A tryptophan in a loop, next to an aspartate, is the most distinctive residue of this site on a bacterial YkgJ family cysteine cluster protein. The binder was an antibody Fv. All structures and binding outcomes here were predicted by a model, and none was measured.

Target: MITPKLLANILESFQEKLSLCGQLVSARQCDWDCCKYTDSYILFLPGELESARALGFDTSQYNILDDQYFGGAKAVPYTMGCCVDQTLSTNAYKSLDCRLFPYWFQIENNRLLMIEGLSCPIVRNGIPIEGLRREALRIAEILSDDPDIYAFLNAGRMINYRTVTRLVPVLD

Starting Fv: VH: QITLKESGPTLVKPTQTLTLTCTFSGFSLDTEGIAVSWIRQPPGKALEWLALINSKGDKNNNPSLKSRLTVTKDTSKNQVVLTMTNMDPVDTATYYCARSDKGIYFDYWGQGTLVTVSS VL: DIQMTQSPSSLSTSVGDRVTITCRASQGIDYYLAWYQQKPGKAPKLLIYDADRLQSGVASRFSGSGSGTDFTFTISSLQPEDVATYFCQQYFTVPVTFGQGTKLEIK

Predicted complex (target, then binder):
Amino acid sequence: MITPKLLANILESFQEKLSLCGQLVSARQCDWDCCKYTDSYILFLPGELESARALGFDTSQYNILDDQYFGGAKAVPYTMGCCVDQTLSTNAYKSLDCRLFPYWFQIENNRLLMIEGLSCPIVRNGIPIEGLRREALRIAEILSDDPDIYAFLNAGRMINYRTVTRLVPVLD
Amino acid sequence: QITLKESGPTLVKPTQTLTLTCTFSGFSLDTEGIAVSWIRQPPGKALEWLALINSKGDKNNNPSLKSRLTVTKDTSKNQVVLTMTNMDPVDTATYYCARSDKGIYFDYWGQGTLVTVSS
Amino acid sequence: DIQMTQSPSSLSTSVGDRVTITCRASQGIDYYLAWYQQKPGKAPKLLIYDADRLQSGVASRFSGSGSGTDFTFTISSLQPEDVATYFCQQYFTVPVTFGQGTKLEIK
Repeated sequence: MITPKLLANILESFQEKLSLCGQLVSARQCDWDCCKYTDSYILFLPGELESARALGFDTSQYNILDDQYFGGAKAVPYTMGCCVDQTLSTNAYKSLDCRLFPYWFQIENNRLLMIEGLSCPIVRNGIPIEGLRREALRIAEILSDDPDIYAFLNAGRMINYRTVTRLVPVLD
Repeated sequence: QITLKESGPTLVKPTQTLTLTCTFSGFSLDTEGIAVSWIRQPPGKALEWLALINSKGDKNNNPSLKSRLTVTKDTSKNQVVLTMTNMDPVDTATYYCARSDKGIYFDYWGQGTLVTVSS
Repeated sequence: DIQMTQSPSSLSTSVGDRVTITCRASQGIDYYLAWYQQKPGKAPKLLIYDADRLQSGVASRFSGSGSGTDFTFTISSLQPEDVATYFCQQYFTVPVTFGQGTKLEIK
């Protein structure tokens, strides 16, 4: 389960990707493929929303569709591209889902896989994101030790993703 | 060719429940990015978006009307159904269903159906 | 909710004239703005999306511009068939909202 201390440590990393997403949107090279309120949803890991609120983040931009989603939550934003939306408050919480995109994780046969979303313009256009890839691998190691997060990642299958790295499971 | 058509009662008494059906052809609501919305236009007034249902079955309702609205779909029949409770004379309007693709702007509209609410 | 205010509310001009209609959002909506044409007794027809993108099958005399809060719709040379009411619509945030409309007539 994500705790406030763990979340604060994770959140220190993602500035390069956030800046890149802002640039792509400004250039109209991205139309919010990962956080449109029409046909996308945002996943919150077990404990993530509670920890974000405990750290003082504003989570009110999310329409929570399911707060029992495999121990976490499933939401949609109220606004197009809530993650970098200029109308959000300065302490608006940007989810790990959005920070890590195009990367995500999946459990298959007790093995943690890092997967890559094919819909992202970064992936489609071959834009280098080696810093984000490195951070995603670091976070995968942290997340794979938590049984609640492991169970969450094992419960679903992502569509339009491909496996890019096979990680050795750290759980017995 | 893409078409949408609204059907249902044209006269409703105050407090009654309105049920409208949108029947469409030329596209599938199972296609990623596709959504169907209900929009109304009171005589001589601006359009008002009421609700949508998307290809995944996710719904989004206008917050000002959220407690009164239900939207459902039957993909096998190419239908979307709007239910609106506790109708009032101010709800008199032409009701449209309309299609969107990956953004809530509407490239195809039904012809509309006038619903009059009066005692 | 984001309010959309159009100006003018009505306009009467001559065939061949340049027509300009403005739309102002009550807060920033980036470029998520559409323009529609609606003729009496008919459903709206989409003309412009993403503030400045022409919908397929729409005449090139129609155009849009702007970002943020201030948007402009232009007909470069008015034709007789352009008599209609024109609406802007934002889709930056739900509920999506429409302008009150601009009624265009020919003298």

H: and L: mark the binder's heavy and light chains, each numbered sequentially, and unprefixed residues are the target's. The parent is the best design at each point.

## Mutant 1: H:I104L + L:Y32D

The predicted binding call for H:I104L + L:Y32D was a loss. In the parent, H:Ile104 in CDR-H3 rested against Tyr37 and Thr38, while L:Tyr32 in CDR-L1 hydrogen-bonded to Trp32 and packed against it and Met80. The mutant could not be placed reliably. A small carboxylate seems a poor substitute for that aromatic ring, though neither edit was tested alone.

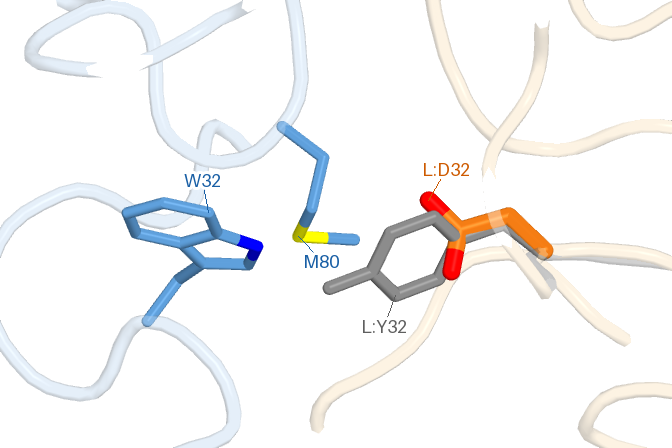
L:Y32D is overlaid on the parent's pose, with the old side chain gray, the new one orange, and target Trp32 and Met80 blue. These views use one predicted model apiece and draw its polar contacts as dashes; the text follows the consensus of the predictions, so the two can differ.

## Mutant 2: L:T93D

In this model, L:T93D appeared to leave the binder worse at binding. L:Thr93 in CDR-L3 had packed against Thr79 and hydrogen-bonded to both it and the Tyr78 backbone. Aspartate lacks threonine's methyl and hydroxyl donor, a possible cause, but there was no trustworthy pose to check.

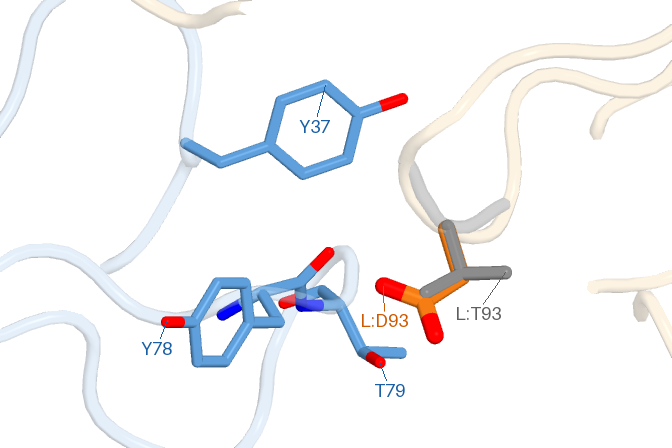
L:T93D is overlaid on the parent's pose beside Tyr37, Tyr78 and Thr79.

## Mutant 3: H:I104M + L:F92R

With H:I104M + L:F92R in place, the binder was predicted to far outperform the parent, and replaced it. Methionine kept the packing against Tyr37 and Thr38. In CDR-L3, L:Arg92 gave up phenylalanine's packing against Met80 and Thr87, but added a salt bridge to Asp85 and another hydrogen bond to the Met80 backbone.

Elsewhere, H:Asp58 reached Leu65, H:Asn60 bonded to Asn63, L:Tyr32 switched its hydrogen bond from Trp32 to Asp31, and L:Thr93 lost its bond to Tyr78. The charge pairing is an attractive explanation, but the two edits share the credit.

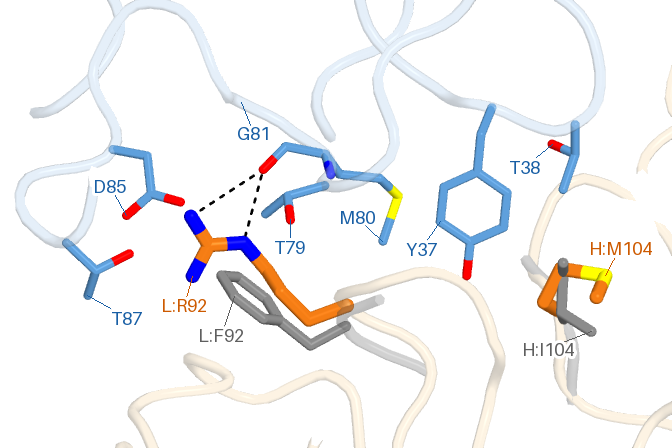
H:I104M + L:F92R is shown with Tyr37, Thr38, Met80 and Asp85.

## Mutant 4: L:V94L

L:V94L behaved in the model as a binder equivalent to the parent. Leucine preserved valine's packing against Tyr37 and Tyr78 and its main-chain bond with Tyr78, so the extra carbon apparently added little. H:Lys102 lost its backbone bond to Lys36.

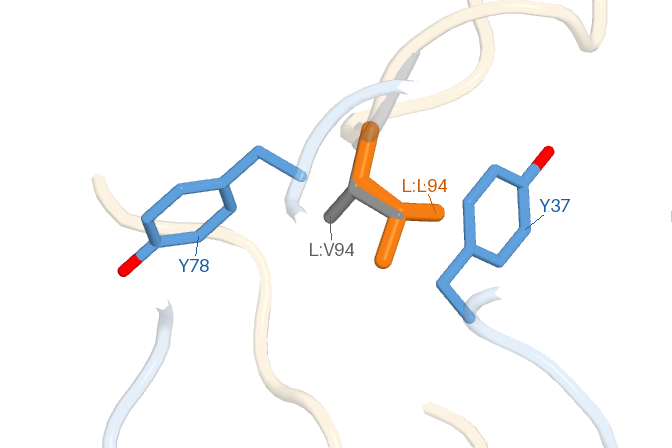
L:V94L is shown with Tyr37 and Tyr78.

## Mutant 5: L:Y32D + L:R92Y

Were the binder to take on L:Y32D + L:R92Y, the expected result would be a large loss of binding. The edits removed both the ring lying against Trp32 and Met80 and the cation paired with Asp85, and no dependable pose emerged. Repulsion between L:Asp32 and the target's Asp31 may have added to the cost.

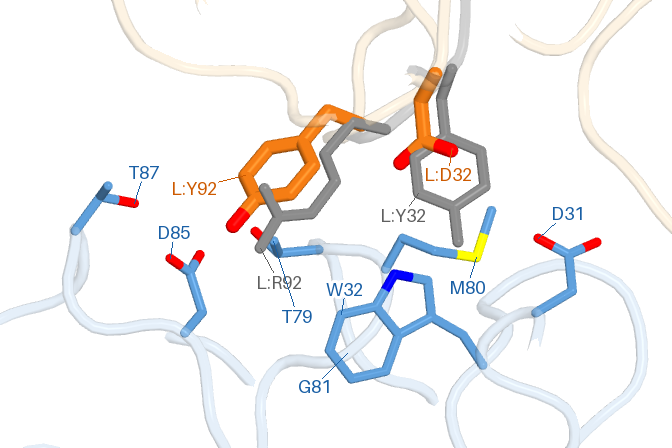
L:Y32D + L:R92Y is shown with Asp31, Trp32, Met80 and Asp85.

## Mutant 6: L:Y32R + L:R92Y

For L:Y32R + L:R92Y, computed binding showed a loss relative to the parent. L:Arg32 formed a salt bridge with Asp31 and touched Met80, but no longer covered Trp32. L:Tyr92 kept the main-chain pairing with Met80 and met Asp85 with a hydrogen bond instead of a salt bridge. L:Asp50 also ended up near Asp31, a like charge.

This mutant differed from the previous one only at L:32, so its milder loss suggests that a cation suits that spot better than an anion.

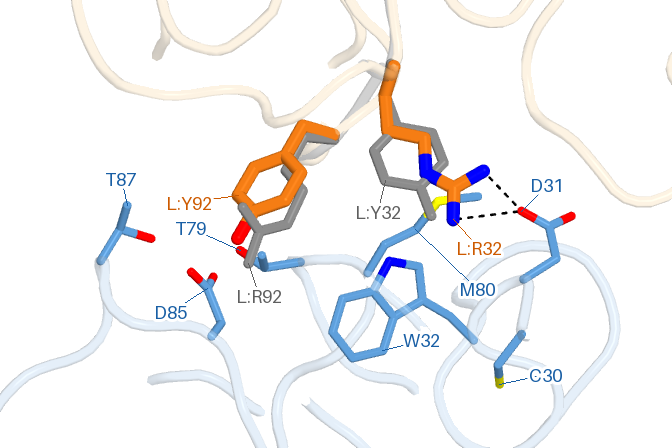
L:Y32R + L:R92Y is shown with Asp31, Trp32, Met80 and Asp85.

## Mutant 7: H:G33N

The predicted binding call for H:G33N was no change. Glycine and asparagine at this CDR-H1 position both merely grazed Asp39, so the added amide seemingly found no useful partner.

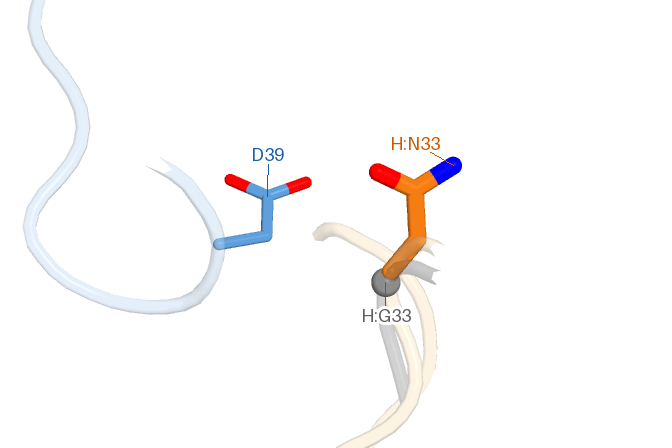
H:G33N is shown with Asp39.

## Mutant 8: H:K102Q + L:V94I

In this model, H:K102Q + L:V94I left binding no better or worse. The backbone hydrogen bond from H:102 moved from Lys36 to Thr38, and L:Ile94 reproduced valine's contacts with Tyr37 and Tyr78. A position that binds through its main chain can often tolerate a new side chain, as H:102 seemed to.

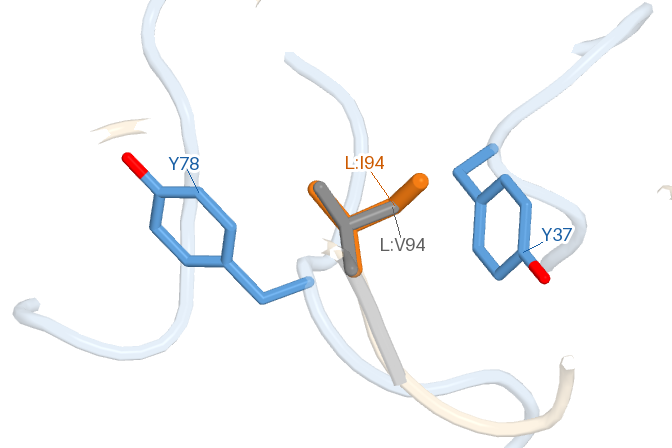
L:V94I is shown with Tyr37 and Tyr78.

## Mutant 9: L:Y91F + L:T93N

With L:Y91F + L:T93N in place, the binder matched the parent in predicted binding. L:91 bonded to Tyr37 through its backbone, which needed no ring hydroxyl. L:Asn93 lost the packing against Thr79 but kept the hydrogen bond, and L:Tyr32 regained its bond to Trp32. Asparagine is neutral and can donate hydrogen bonds, perhaps why it was tolerated where aspartate, in an earlier parent, was not.

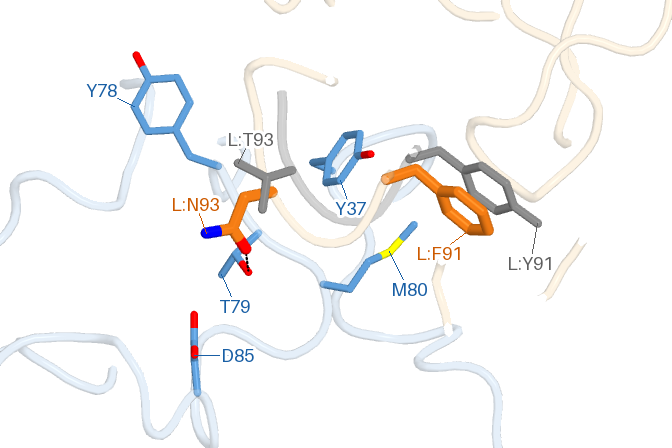
L:Y91F + L:T93N is shown with Tyr37, Tyr78 and Thr79.

## Mutant 10: L:D50E

L:D50E was modelled as a binder on a par with the parent. The CDR-L2 aspartate had only brushed Arg28, and the longer glutamate brought its charge near Asp31. Any repulsion was presumably mild, or offset by new packing between H:Asp58 and Tyr41.

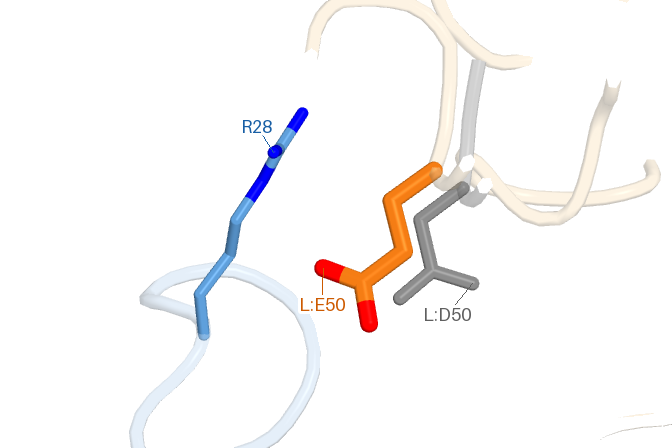
L:D50E is shown with Arg28.

## Mutant 11: H:N60Y + H:M104S

Were the binder to adopt H:N60Y + H:M104S, no change in binding would be expected. In CDR-H2, H:Tyr60 traded the Asn63 hydrogen bond for one to the Tyr37 backbone, and lay against Tyr37 and Val76. H:Ser104 lost Thr38 but still touched Tyr37, now with a hydrogen bond. A salt bridge from H:Asp58 to Lys74 also went, so gains and losses may have cancelled.

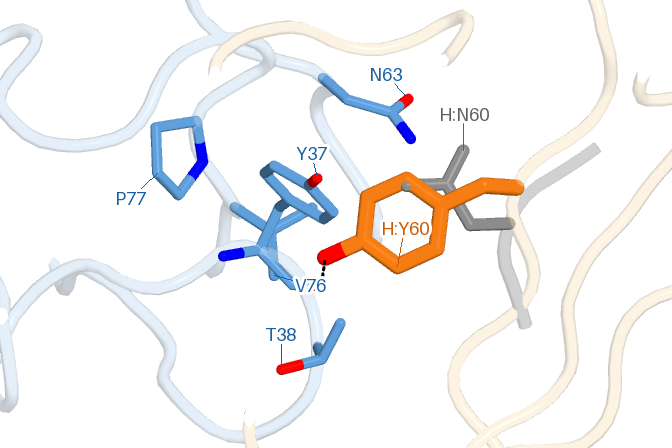
H:N60Y is shown with Tyr37, Asn63 and Val76.

## Mutant 12: H:T31D

For H:T31D, computed binding came out at parity with the parent. Neither residue at this CDR-H1 position made lasting contact with the target, which probably left the new charge little to act on.

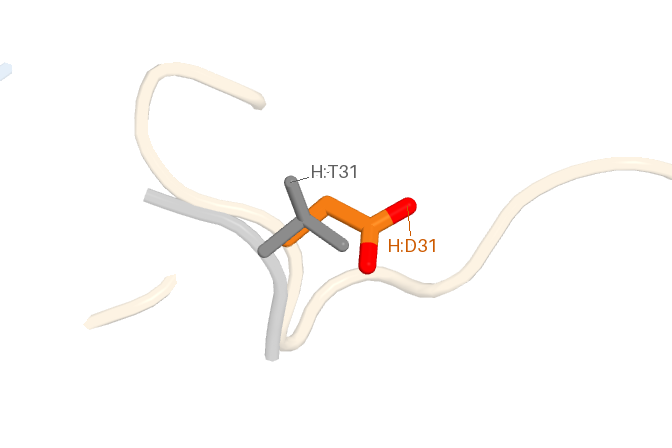
H:T31D is shown with no target residue near enough to draw.

## Mutant 13: L:D30Y

The predicted binding call for L:D30Y was a gain, making this mutant the parent. The CDR-L1 aspartate had hardly reached Trp32, whereas tyrosine packed against it and against the helical residues Val25 and Ser26. Covering this largely nonpolar patch with a ring likely explains the improvement. L:Gln27 also met Thr87, while the links from H:Asp58 to Lys74 and from H:Lys102 to Lys36 dropped out.

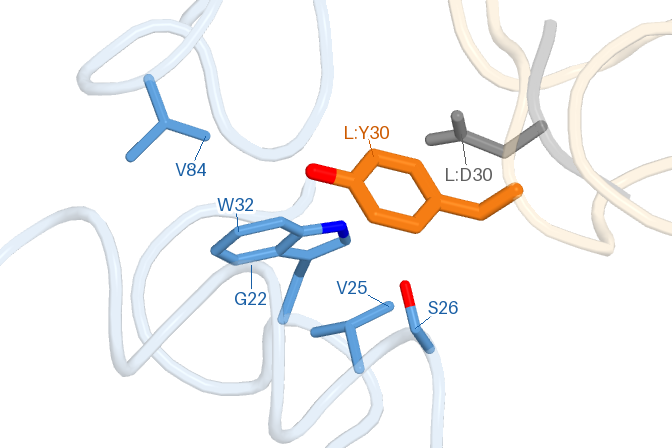
L:D30Y is shown with Val25, Ser26 and Trp32.

## Mutant 14: L:Y30F

In this model, L:Y30F appeared to make binding neither better nor worse, so tyrosine stayed. Phenylalanine held Val25 and Trp32 but let go of Ser26, suggesting that the ring mattered more than its hydroxyl.

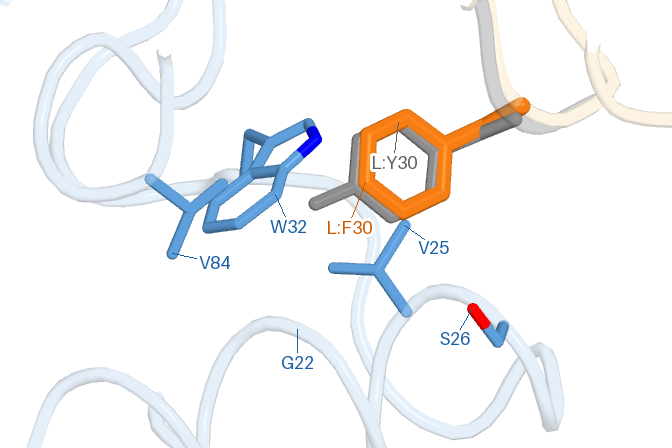
L:Y30F is shown with Val25, Ser26 and Trp32.

## Mutant 15: H:G103D + H:M104L

With H:G103D + H:M104L in place, the binder was predicted to beat the parent by a wide margin, and both edits were kept. H:Gly103 had made no stable contact, while aspartate packed against Lys36 and formed a salt bridge with it, despite lying near Asp31. H:Leu104 retained the Tyr37 and Thr38 packing, and L:Tyr32 gained a bond to the Asp31 backbone.

The salt bridge is a plausible cause, though the edits were not separated. Leucine's presence here also hints that L:Y32D was the liability in the first mutant.

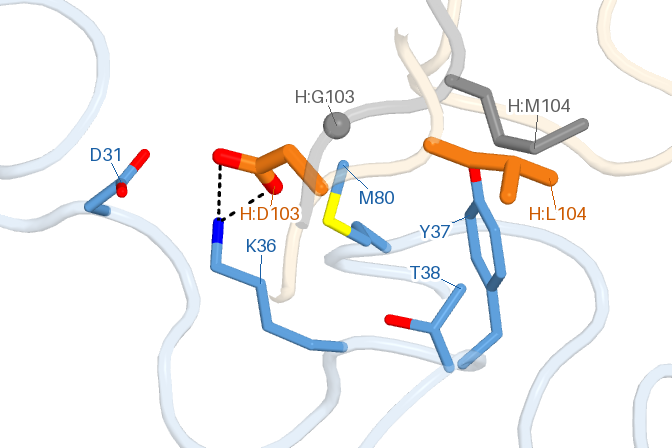
H:G103D + H:M104L is shown with Asp31, Lys36, Tyr37 and Thr38.

## The overall best design

The best design carried H:G103D + H:I104L + L:D30Y + L:F92R and was predicted to bind far better than the start.

Final Fv: VH: QITLKESGPTLVKPTQTLTLTCTFSGFSLDTEGIAVSWIRQPPGKALEWLALINSKGDKNNNPSLKSRLTVTKDTSKNQVVLTMTNMDPVDTATYYCARSDKDLYFDYWGQGTLVTVSS VL: DIQMTQSPSSLSTSVGDRVTITCRASQGIYYYLAWYQQKPGKAPKLLIYDADRLQSGVASRFSGSGSGTDFTFTISSLQPEDVATYFCQQYRTVPVTFGQGTKLEIK

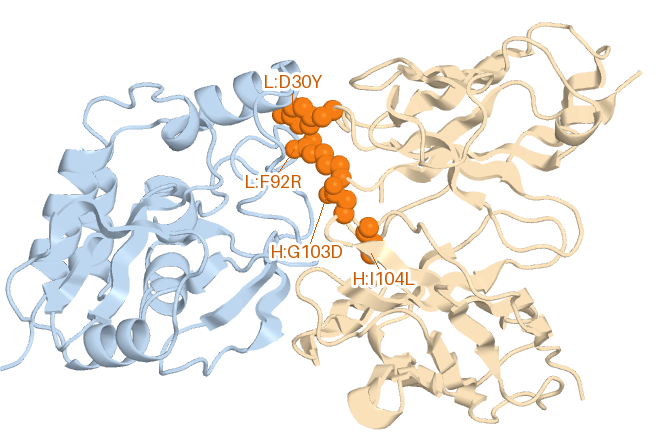
The whole final complex is shown with the target pale blue, the binder pale orange, and side chains that differ from the start as orange spheres.

The predictions favored aromatic rings around Trp32: tyrosine or phenylalanine at L:30, and tyrosine at L:32, where it also reached Met80 and Asp31. They favored arginine at L:92, which in the final complex bonded to the Met80 and Gly81 backbones, although its earlier Asp85 salt bridge was no longer evident. In CDR-H3, the preferred pair was aspartate at H:103 facing Lys36 and leucine at H:104 against Tyr37 and Thr38. Apart from L:30, these preferences came from paired edits.

Along Tyr78 and Thr79, the model accepted a neutral hydrogen-bonding residue at L:93 and valine, leucine or isoleucine at L:94. Edits at the fringe, at H:31, H:33 and L:50, bought nothing. On these predictions, the things to avoid are aspartate at L:93 and a charged replacement for L:Tyr32, especially aspartate combined with the loss of L:Arg92.